# Substitutions in a nanobody against the FlgM C-terminal domain

The target is an anti-sigma-28 factor FlgM C-terminal domain-containing protein from Pseudomonadota.

Target sequence: MAQQMGSGEIADLVHQMEQSEDDPRRCYALVKQRISEFRQSGYAIPDDLVRMERALMVECMQASQGR

Starting nanobody, numbered sequentially along its chain: QVQLQESGGGLVQPGGSLRLSCAASGSISSFYIMGWYRQDPGKGRELVALIFRNGTAIYAGSVKGRFTISRDNAKNTVYLEMSSLKPEDTAVYYCNARRVIGAGGAESFWGQGTQVTVSS

Predicted starting complex, target first:
């Protein structure tokens, strides 16, 4: 059975987002790092992370376009 | 300046339901994340649910399957539908919203909180 991310992992990510007073780019990087860690370990990637990553990717593009 | 106002809290028996509302004084379409957090006295604030601008909803494991977050852009309001409530859900519930400001920064807003008490 793949090692599942517990509810504390999502809360930890959200806390990091709050602590950094995050624009979506930093939030996106945090989520991508977690996904990469699951992928490299061979564990199933939690669906919540995939959904967060998709939602944040659009926001990162919009933040960049504000130039 | 955006103001967030929570409502809908109260006293309810275990197994009961409540609907919390968070009304914003401006358009919520400018926020890339809105969410609900809760806090017991003497403890840190914990995530309950998030909703992204595109409608993606994320939940803390302790509330998955019992709570539903939703947004209504026309009313500039975010909701938390709570069912199968447990004494452990007793807390002050806060609405939070975040938006991008120029130069790659972000701005966060918090409401004043609404009390939810689940007790026999």
């Amino acid at each position: 059975m793949a090692q599942q991310m517990g509810s504390g992992e999502i809360a930890d990510l959200v806390h990091q987002m709050e602590q950094s007073e995050d624009d979506p780019r930093r939030c996106y990087a945090l989520v991508k790092q977690r996904i990469s860690e699951f992928r490299q370990s061979g564990y199933a990637i939690p669906d919540d992370l995939v959904r967060m990553e998709r939602a944040l990717m659009v926001e990162c593009m919009q933040a960049s376009q504000g130039r | 300046q955006v103001q967030l106002q929570e409502s809908g809290g109260g006293l309810v028996q275990p197994g009961g339901s409540l609907r919390l509302s968070c009304a914003a004084s401006g358009s919520i379409s400018s926020f890339y994340i809105m969410g609900w957090y809760r806090q017991d006295p003497g403890k840190g604030r914990e995530l309950v649910a998030l909703i992204f601008r595109n409608g993606t909803a994320i939940y803390a494991g302790s509330v998955k399957g019992r709570f539903t977050i939703s947004r209504d852009n026309a009313k500039n309001t975010v909701y938390l539908e709570m069912s199968s409530l447990k004494p452990e859900d007793t807390a002050v519930y806060y609405c939070n919203a975040r938006r991008v400001i120029g130069a790659g920064g972000a701005e966060s807003f918090w409401g004043q909180g609404t009390q939810v008490t689940v007790s026999s």

Every structure and binding change here is a computer prediction, not an experimental observation.

## Phenylalanine in place of Tyr32

The binder's Tyr32, in CDR1, rests against the target's Pro24, Leu56 and Glu59. True or false: removing its hydroxyl strengthens predicted binding.

True, and this variant becomes the best design so far. Phe32 keeps those contacts and adds the target's Asp23, although the binder's Arg98 leaves the target's Glu18. A plain ring may suit the nonpolar proline and leucine in this setting.

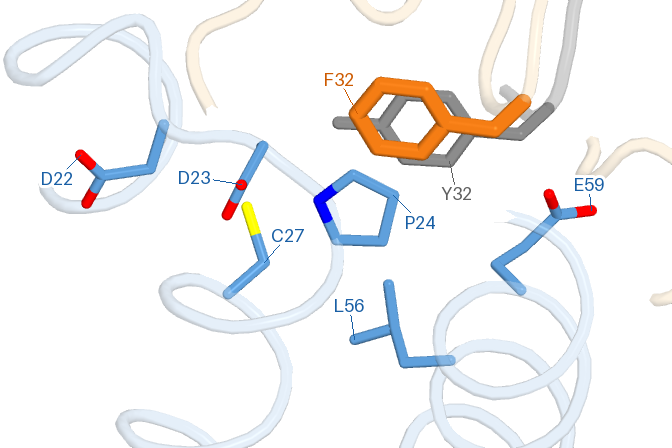
Phenylalanine replaces Tyr32 near Pro24, Leu56 and Glu59, with the old side chain gray, the new one orange and target residues blue. The close-ups each come from a single predicted structure, whose polar contacts are dashed; the text goes by what most predictions agree on, which may be fewer bonds.

## Leucine in place of Phe32, tryptophan in place of Phe52, tyrosine in place of Gly104

The binder's Phe32 covers the patch around the target's Pro24. Phe52, in CDR2, lies on the target's Met52, Ala55 and Leu56, while Gly104, in CDR3, grazes its Asp23. Are these substitutions likely to strengthen binding?

No, they probably weaken it greatly, and no reliable complex emerges. Tryptophan may crowd the target's helix, or leucine may cover too little, but their effects cannot be separated.

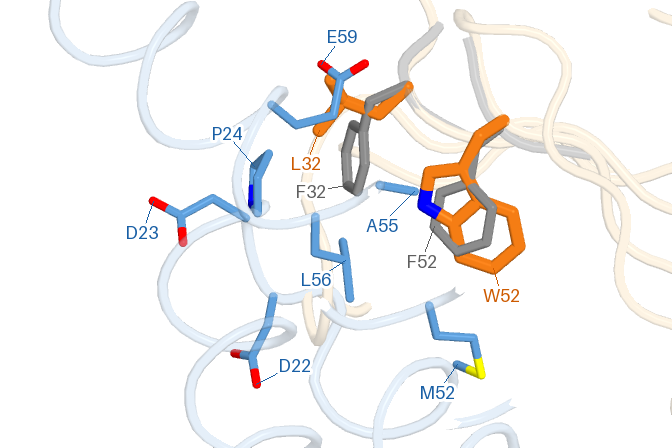
Leu32 and Trp52, laid onto the earlier pose, near target Pro24, Met52, Ala55 and Leu56.

## Proline in place of Tyr59, lysine in place of Gly104

The binder's Tyr59, in CDR2, only brushes the target's Asp48, as Gly104 does its Asp23. Does this pair make a better binder, a worse one or an equivalent?

A worse one, by prediction. Pro59 still brushes Asp48, and Lys104 finds no lasting partner. The binder's Arg98 gains a salt bridge to the target's Glu18, but its Phe32 loses packing on the target's Asp23 and Leu56, and its Tyr37 on Glu18. Those distant losses may explain the decline.

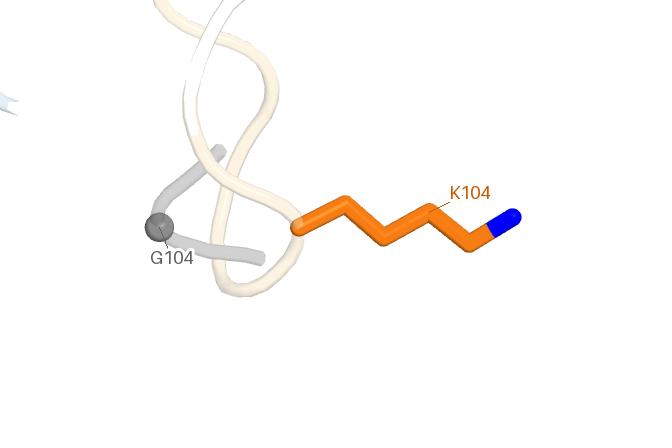
Lysine replaces Gly104, with the old binder laid onto the new pose.

## Tyrosine in place of Phe32, isoleucine in place of Leu50, lysine in place of Arg98

Besides Phe32, this variant alters the binder's Leu50, a CDR2 residue touching the target's Val14, and Arg98, a CDR3 residue that leans on the target's Met17 and hydrogen-bonds to its backbone. Is the combination harmful or helpful?

Helpful, the model says, and it becomes the best design so far. Lys98 forms salt bridges with the target's Glu18 and Asp22, Tyr32 hydrogen-bonds to the Asp22 backbone, and Ile50 hardly reaches Val14. Lysine between two acids is a plausible gain, and the restored hydroxyl now has a partner, but no substitution earns the credit alone.

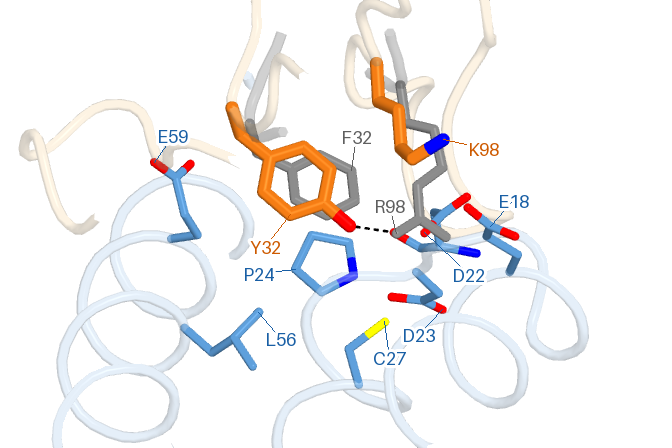
Tyrosine replaces Phe32 and lysine replaces Arg98 near target Glu18, Asp22 and Pro24.

## Tyrosine in place of Ile58, phenylalanine in place of Tyr59

The binder's Ile58, in CDR2, nestles against the target's Ile10, Asp48 and Met52, while Tyr59 skims Ile10. Would these substitutions make the binder worse or better?

Much worse in the prediction, which finds no dependable pose. A tyrosine ring may be too bulky for the space isoleucine fills, though this variant does not isolate it.

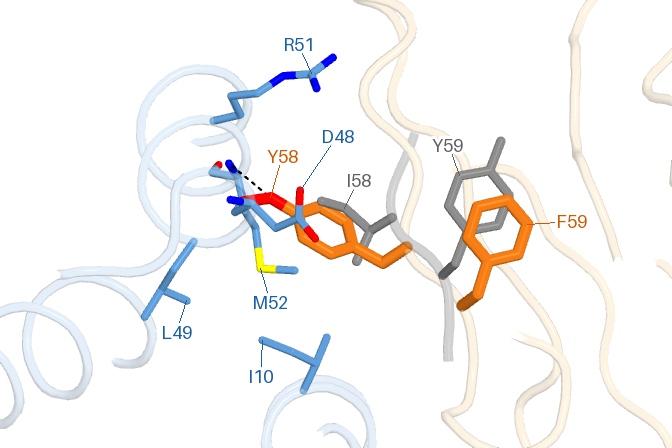
Tyrosine replaces Ile58 and phenylalanine replaces Tyr59 near target Ile10, Asp48 and Met52.

## Glycine in place of Tyr32, isoleucine in place of Tyr59, arginine in place of Gly104

The binder's Tyr32 holds the target's Asp22, Pro24 and Glu59, whereas Tyr59 touches little and Gly104 nothing steadily. What is your verdict: a help, a hindrance or neither?

A large predicted hindrance. Gly32 scarcely meets the target's Glu59, Ile59 has no stable contact, and Arg104 grazes the target's Arg25. The binder shifts, and its Tyr37 loses a hydrogen bond to the target's Glu18. Removing the ring at position 32 seems the likeliest cause.

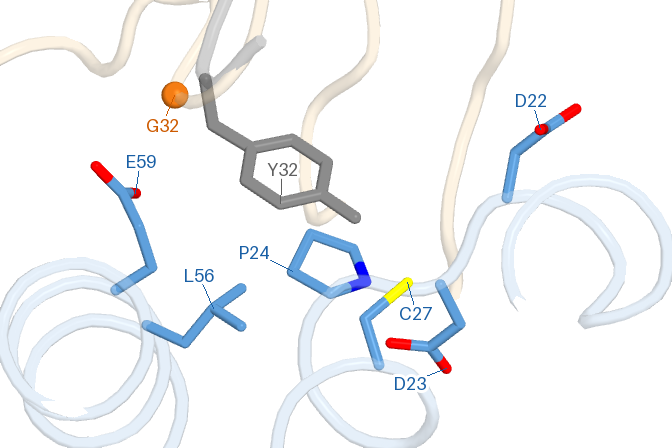
Glycine replaces Tyr32 near target Asp22, Pro24 and Glu59.

## Phenylalanine in place of Tyr32, valine in place of Ile58

The binder's Tyr32 bonds to the backbone of the target's Asp22, and Ile58 spans the target's Ile10, Asp48 and Met52. True or false: trimming both strengthens predicted binding.

False; it gets weaker. Phe32 regains the target's Leu56 but loses Asp22, and Val58 falls short of Ile10. Either loss could matter. Phenylalanine helped earlier, so the hydroxyl's value may depend on its surroundings.

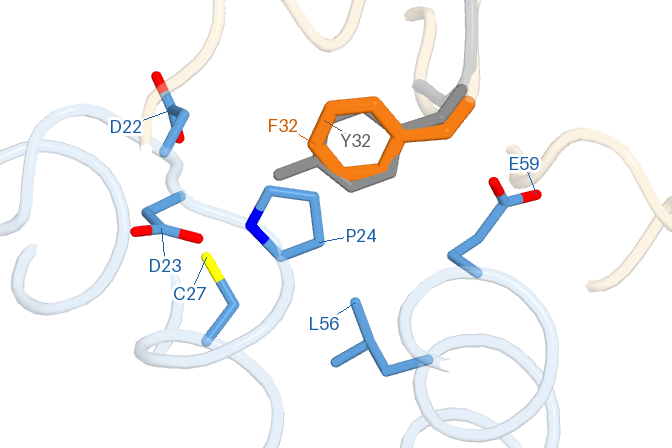
Phenylalanine replaces Tyr32 near target Asp22, Pro24 and Leu56.

## Leucine in place of Tyr59

The binder's Tyr59 makes only glancing contact with the target's Ile10. Is leucine likely to strengthen binding?

No, it is probably neutral, and Tyr59 stays. Leucine touches Ile10 just as lightly, suggesting that the ring contributes little.

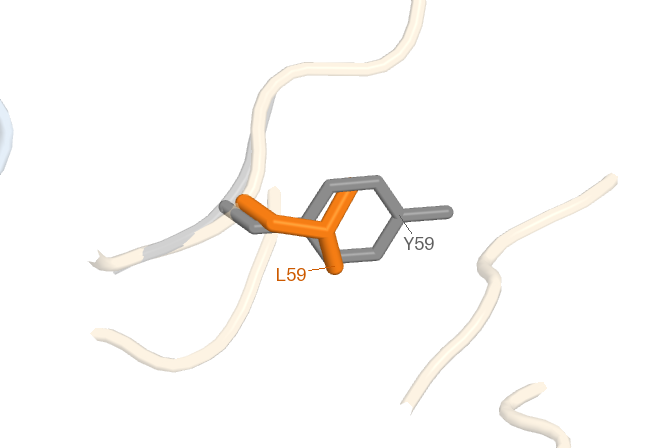
Leucine replaces the binder's Tyr59.

## Asparagine in place of Phe52, aspartate in place of Ala57, histidine in place of Ile58

In CDR2, the binder's Phe52 and Ile58 flank the target's Met52, and the backbone of Ala57 hydrogen-bonds to the target's Arg51. Is this variant better, worse or equivalent?

Far worse, as modelled, with no trustworthy pose. Three polar side chains probably suit this largely nonpolar surface poorly, even with an arginine near the aspartate.

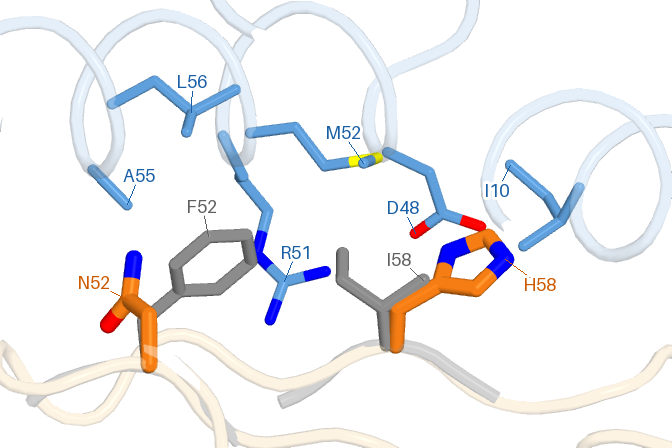
Asn52 and His58, laid onto the earlier pose, near target Ile10, Met52 and Leu56.

## Glutamine in place of Glu107

The binder's Glu107, in CDR3, has no steady target partner. Is removing its charge harmful or helpful against this acidic protein?

Neither; the predicted effect is roughly neutral, and Glu107 remains. Glutamine also finds no partner, so this charge may be too remote to matter.

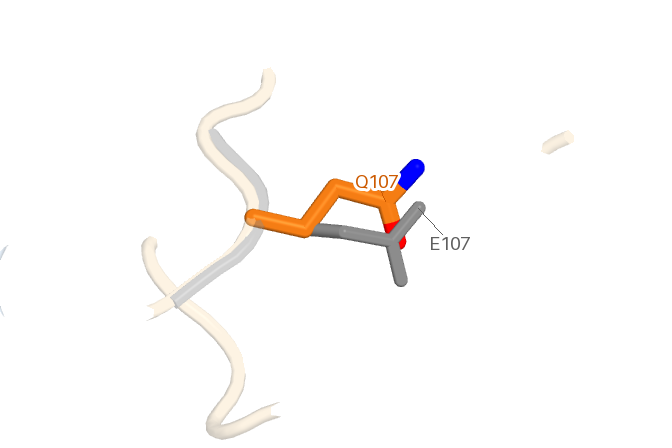
Glutamine replaces the binder's Glu107.

## Threonine in place of Val100

The binder's Val100, in CDR3, sits against the target's Pro24. Would threonine make binding worse or better?

Neither, according to the model, so valine stays. Threonine keeps the contact, presumably because it has nearly the same branched shape.

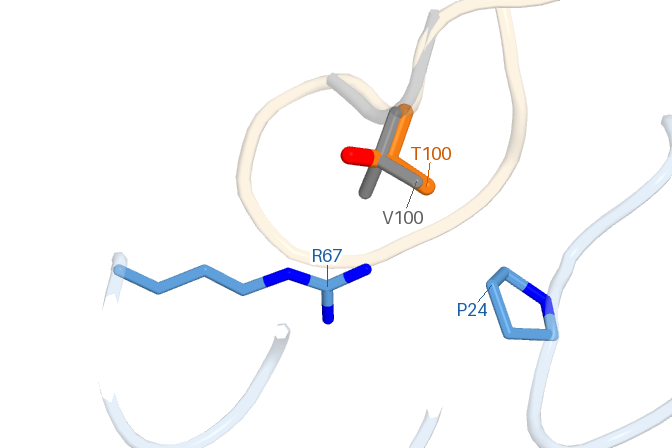
Threonine replaces Val100 near target Pro24 and Arg67.

## Phenylalanine in place of Tyr32, leucine in place of Phe52, proline in place of Gly104

The binder's Tyr32 bonds to the target's Asp22, Phe52 covers its Met52, Ala55 and Leu56, and Gly104 lies free. Are these changes a help, a hindrance or neither?

A severe hindrance in the computation, which yields no credible complex. The missing hydroxyl, the smaller side chain at 52 and a stiffer CDR3 could each contribute.

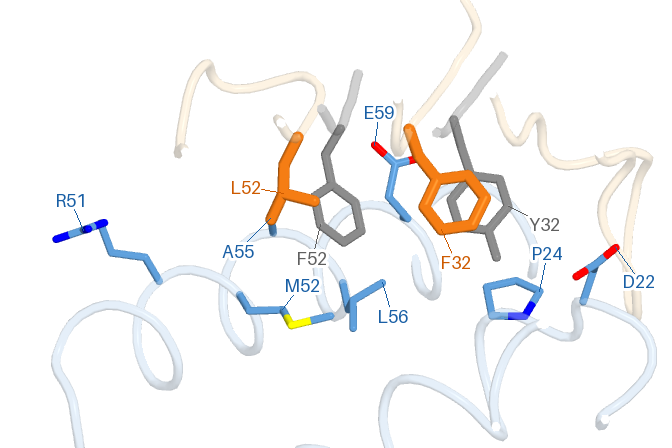
Phenylalanine replaces Tyr32 and leucine replaces Phe52 near target Asp22, Met52 and Leu56.

## Leucine in place of Phe52, proline in place of Gly105

The binder's Phe52 lies on the helix bearing the target's Met52, and Gly105, in CDR3, brushes the target's Glu21 and Asp23. True or false: this pair strengthens predicted binding.

False; it becomes far weaker, with no convincing pose. Every variant replacing Phe52 fares this way, which suggests that its ring fits closely, although each carries other substitutions. Here proline could also distort the loop.

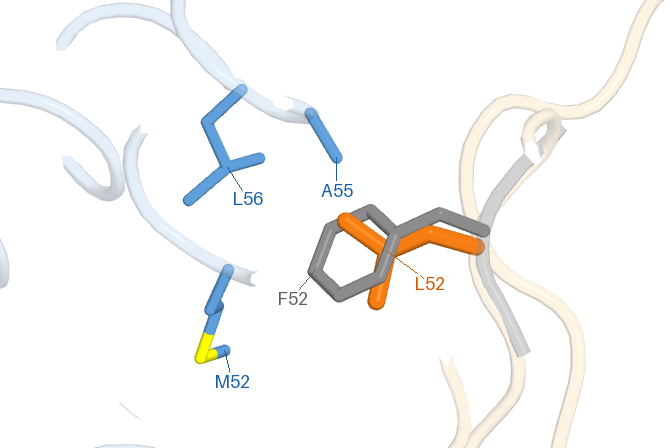
Leucine replaces Phe52 near target Met52, Ala55 and Leu56.

## Valine in place of Ile58, proline in place of Tyr59

The binder's Ile58 contacts the target's Ile10, Asp48 and Met52, and Tyr59 just reaches Ile10. Is this pair likely to strengthen binding?

Yes, likely, and it becomes the best design so far. Val58 keeps all three contacts, while Pro59 lightly touches Ile10 and Asp48. Proline may hold the backbone where valine fits, but the contacts hardly explain the gain. Both substitutions appeared in weaker variants, so context evidently matters.

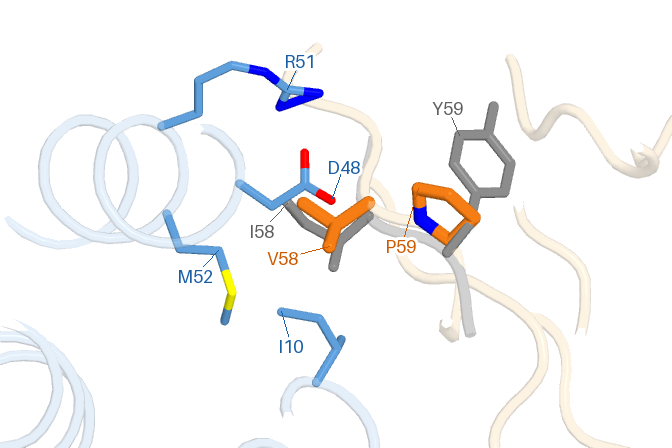
Valine replaces Ile58 and proline replaces Tyr59 near target Ile10, Asp48 and Met52.

## Lysine in place of Gly104

The binder's Gly104 now grazes the target's Asp23. Does lysine give a better, worse or equivalent binder?

An equivalent one, by prediction, and glycine is kept. Lys104 merely brushes the target's Glu21 without a salt bridge, so nearness to acids seems insufficient.

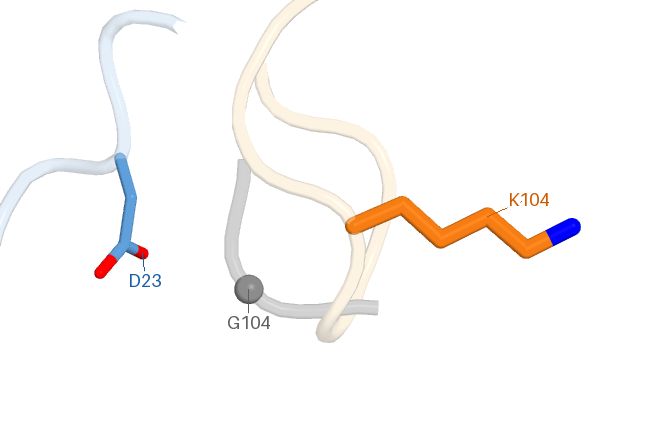
Lysine replaces Gly104 near target Asp23.

## Glutamine in place of Ile101

The binder's Ile101, in CDR3, makes no lasting target contact. Is glutamine harmful or helpful?

The model finds it roughly neutral, and Ile101 stays. Gln101 is equally unengaged. The binder's Gly105 gains a backbone hydrogen bond to the target's Asp23 while its Arg53 loses packing on the target's Glu59, changes that may offset each other.

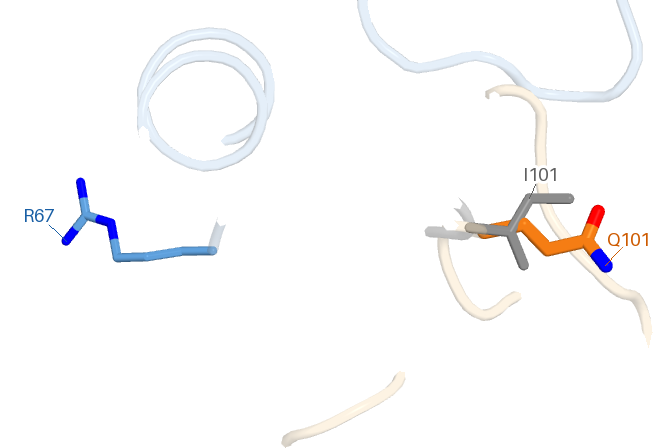
Glutamine replaces Ile101 near target Arg67.

## What the predictions favor

The best design overall carries isoleucine in place of Leu50, valine in place of Ile58, proline in place of Tyr59 and lysine in place of Arg98. It is predicted to bind far better than the starting nanobody, with a confidently modelled interface.

Final sequence: QVQLQESGGGLVQPGGSLRLSCAASGSISSFYIMGWYRQDPGKGRELVAIIFRNGTAVPAGSVKGRFTISRDNAKNTVYLEMSSLKPEDTAVYYCNAKRVIGAGGAESFWGQGTQVTVSS

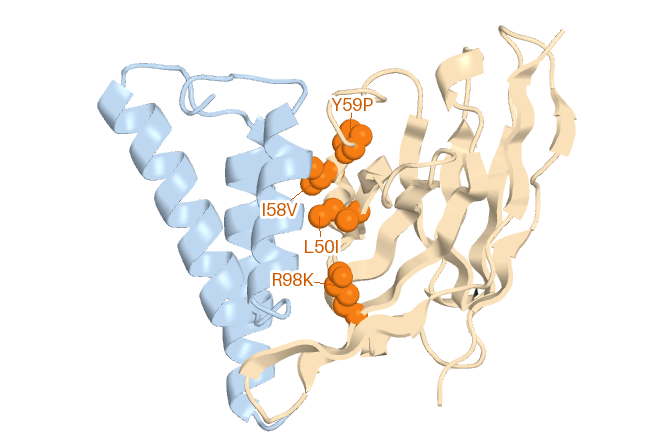
The final complex, with the target pale blue, the binder pale orange and side chains that differ from the start as orange spheres.

Against the target's nonpolar helical surface, the predictions favor phenylalanine at binder position 52 and a compact branched side chain at 58, best as valine beside Pro59. The binder's Leu47 adds packing on the target's Ile10, Ala11 and Val14. Binder position 32 favors an aromatic ring over the target's Pro24, with tyrosine able to bond to the Asp22 backbone.

The target's acids call for well-placed partners. The binder's Lys98 pairs with Glu18 and Asp22, its Tyr37 with Glu18, its Arg53 with Glu59 and its Lys64 with Asp48.

The predictions weigh against replacing Phe52, stripping the ring from position 32, or putting bulky or polar rings at 58, though that evidence comes from combined substitutions. Single changes at binder positions 100, 101, 104 and 107 bring no expected gain.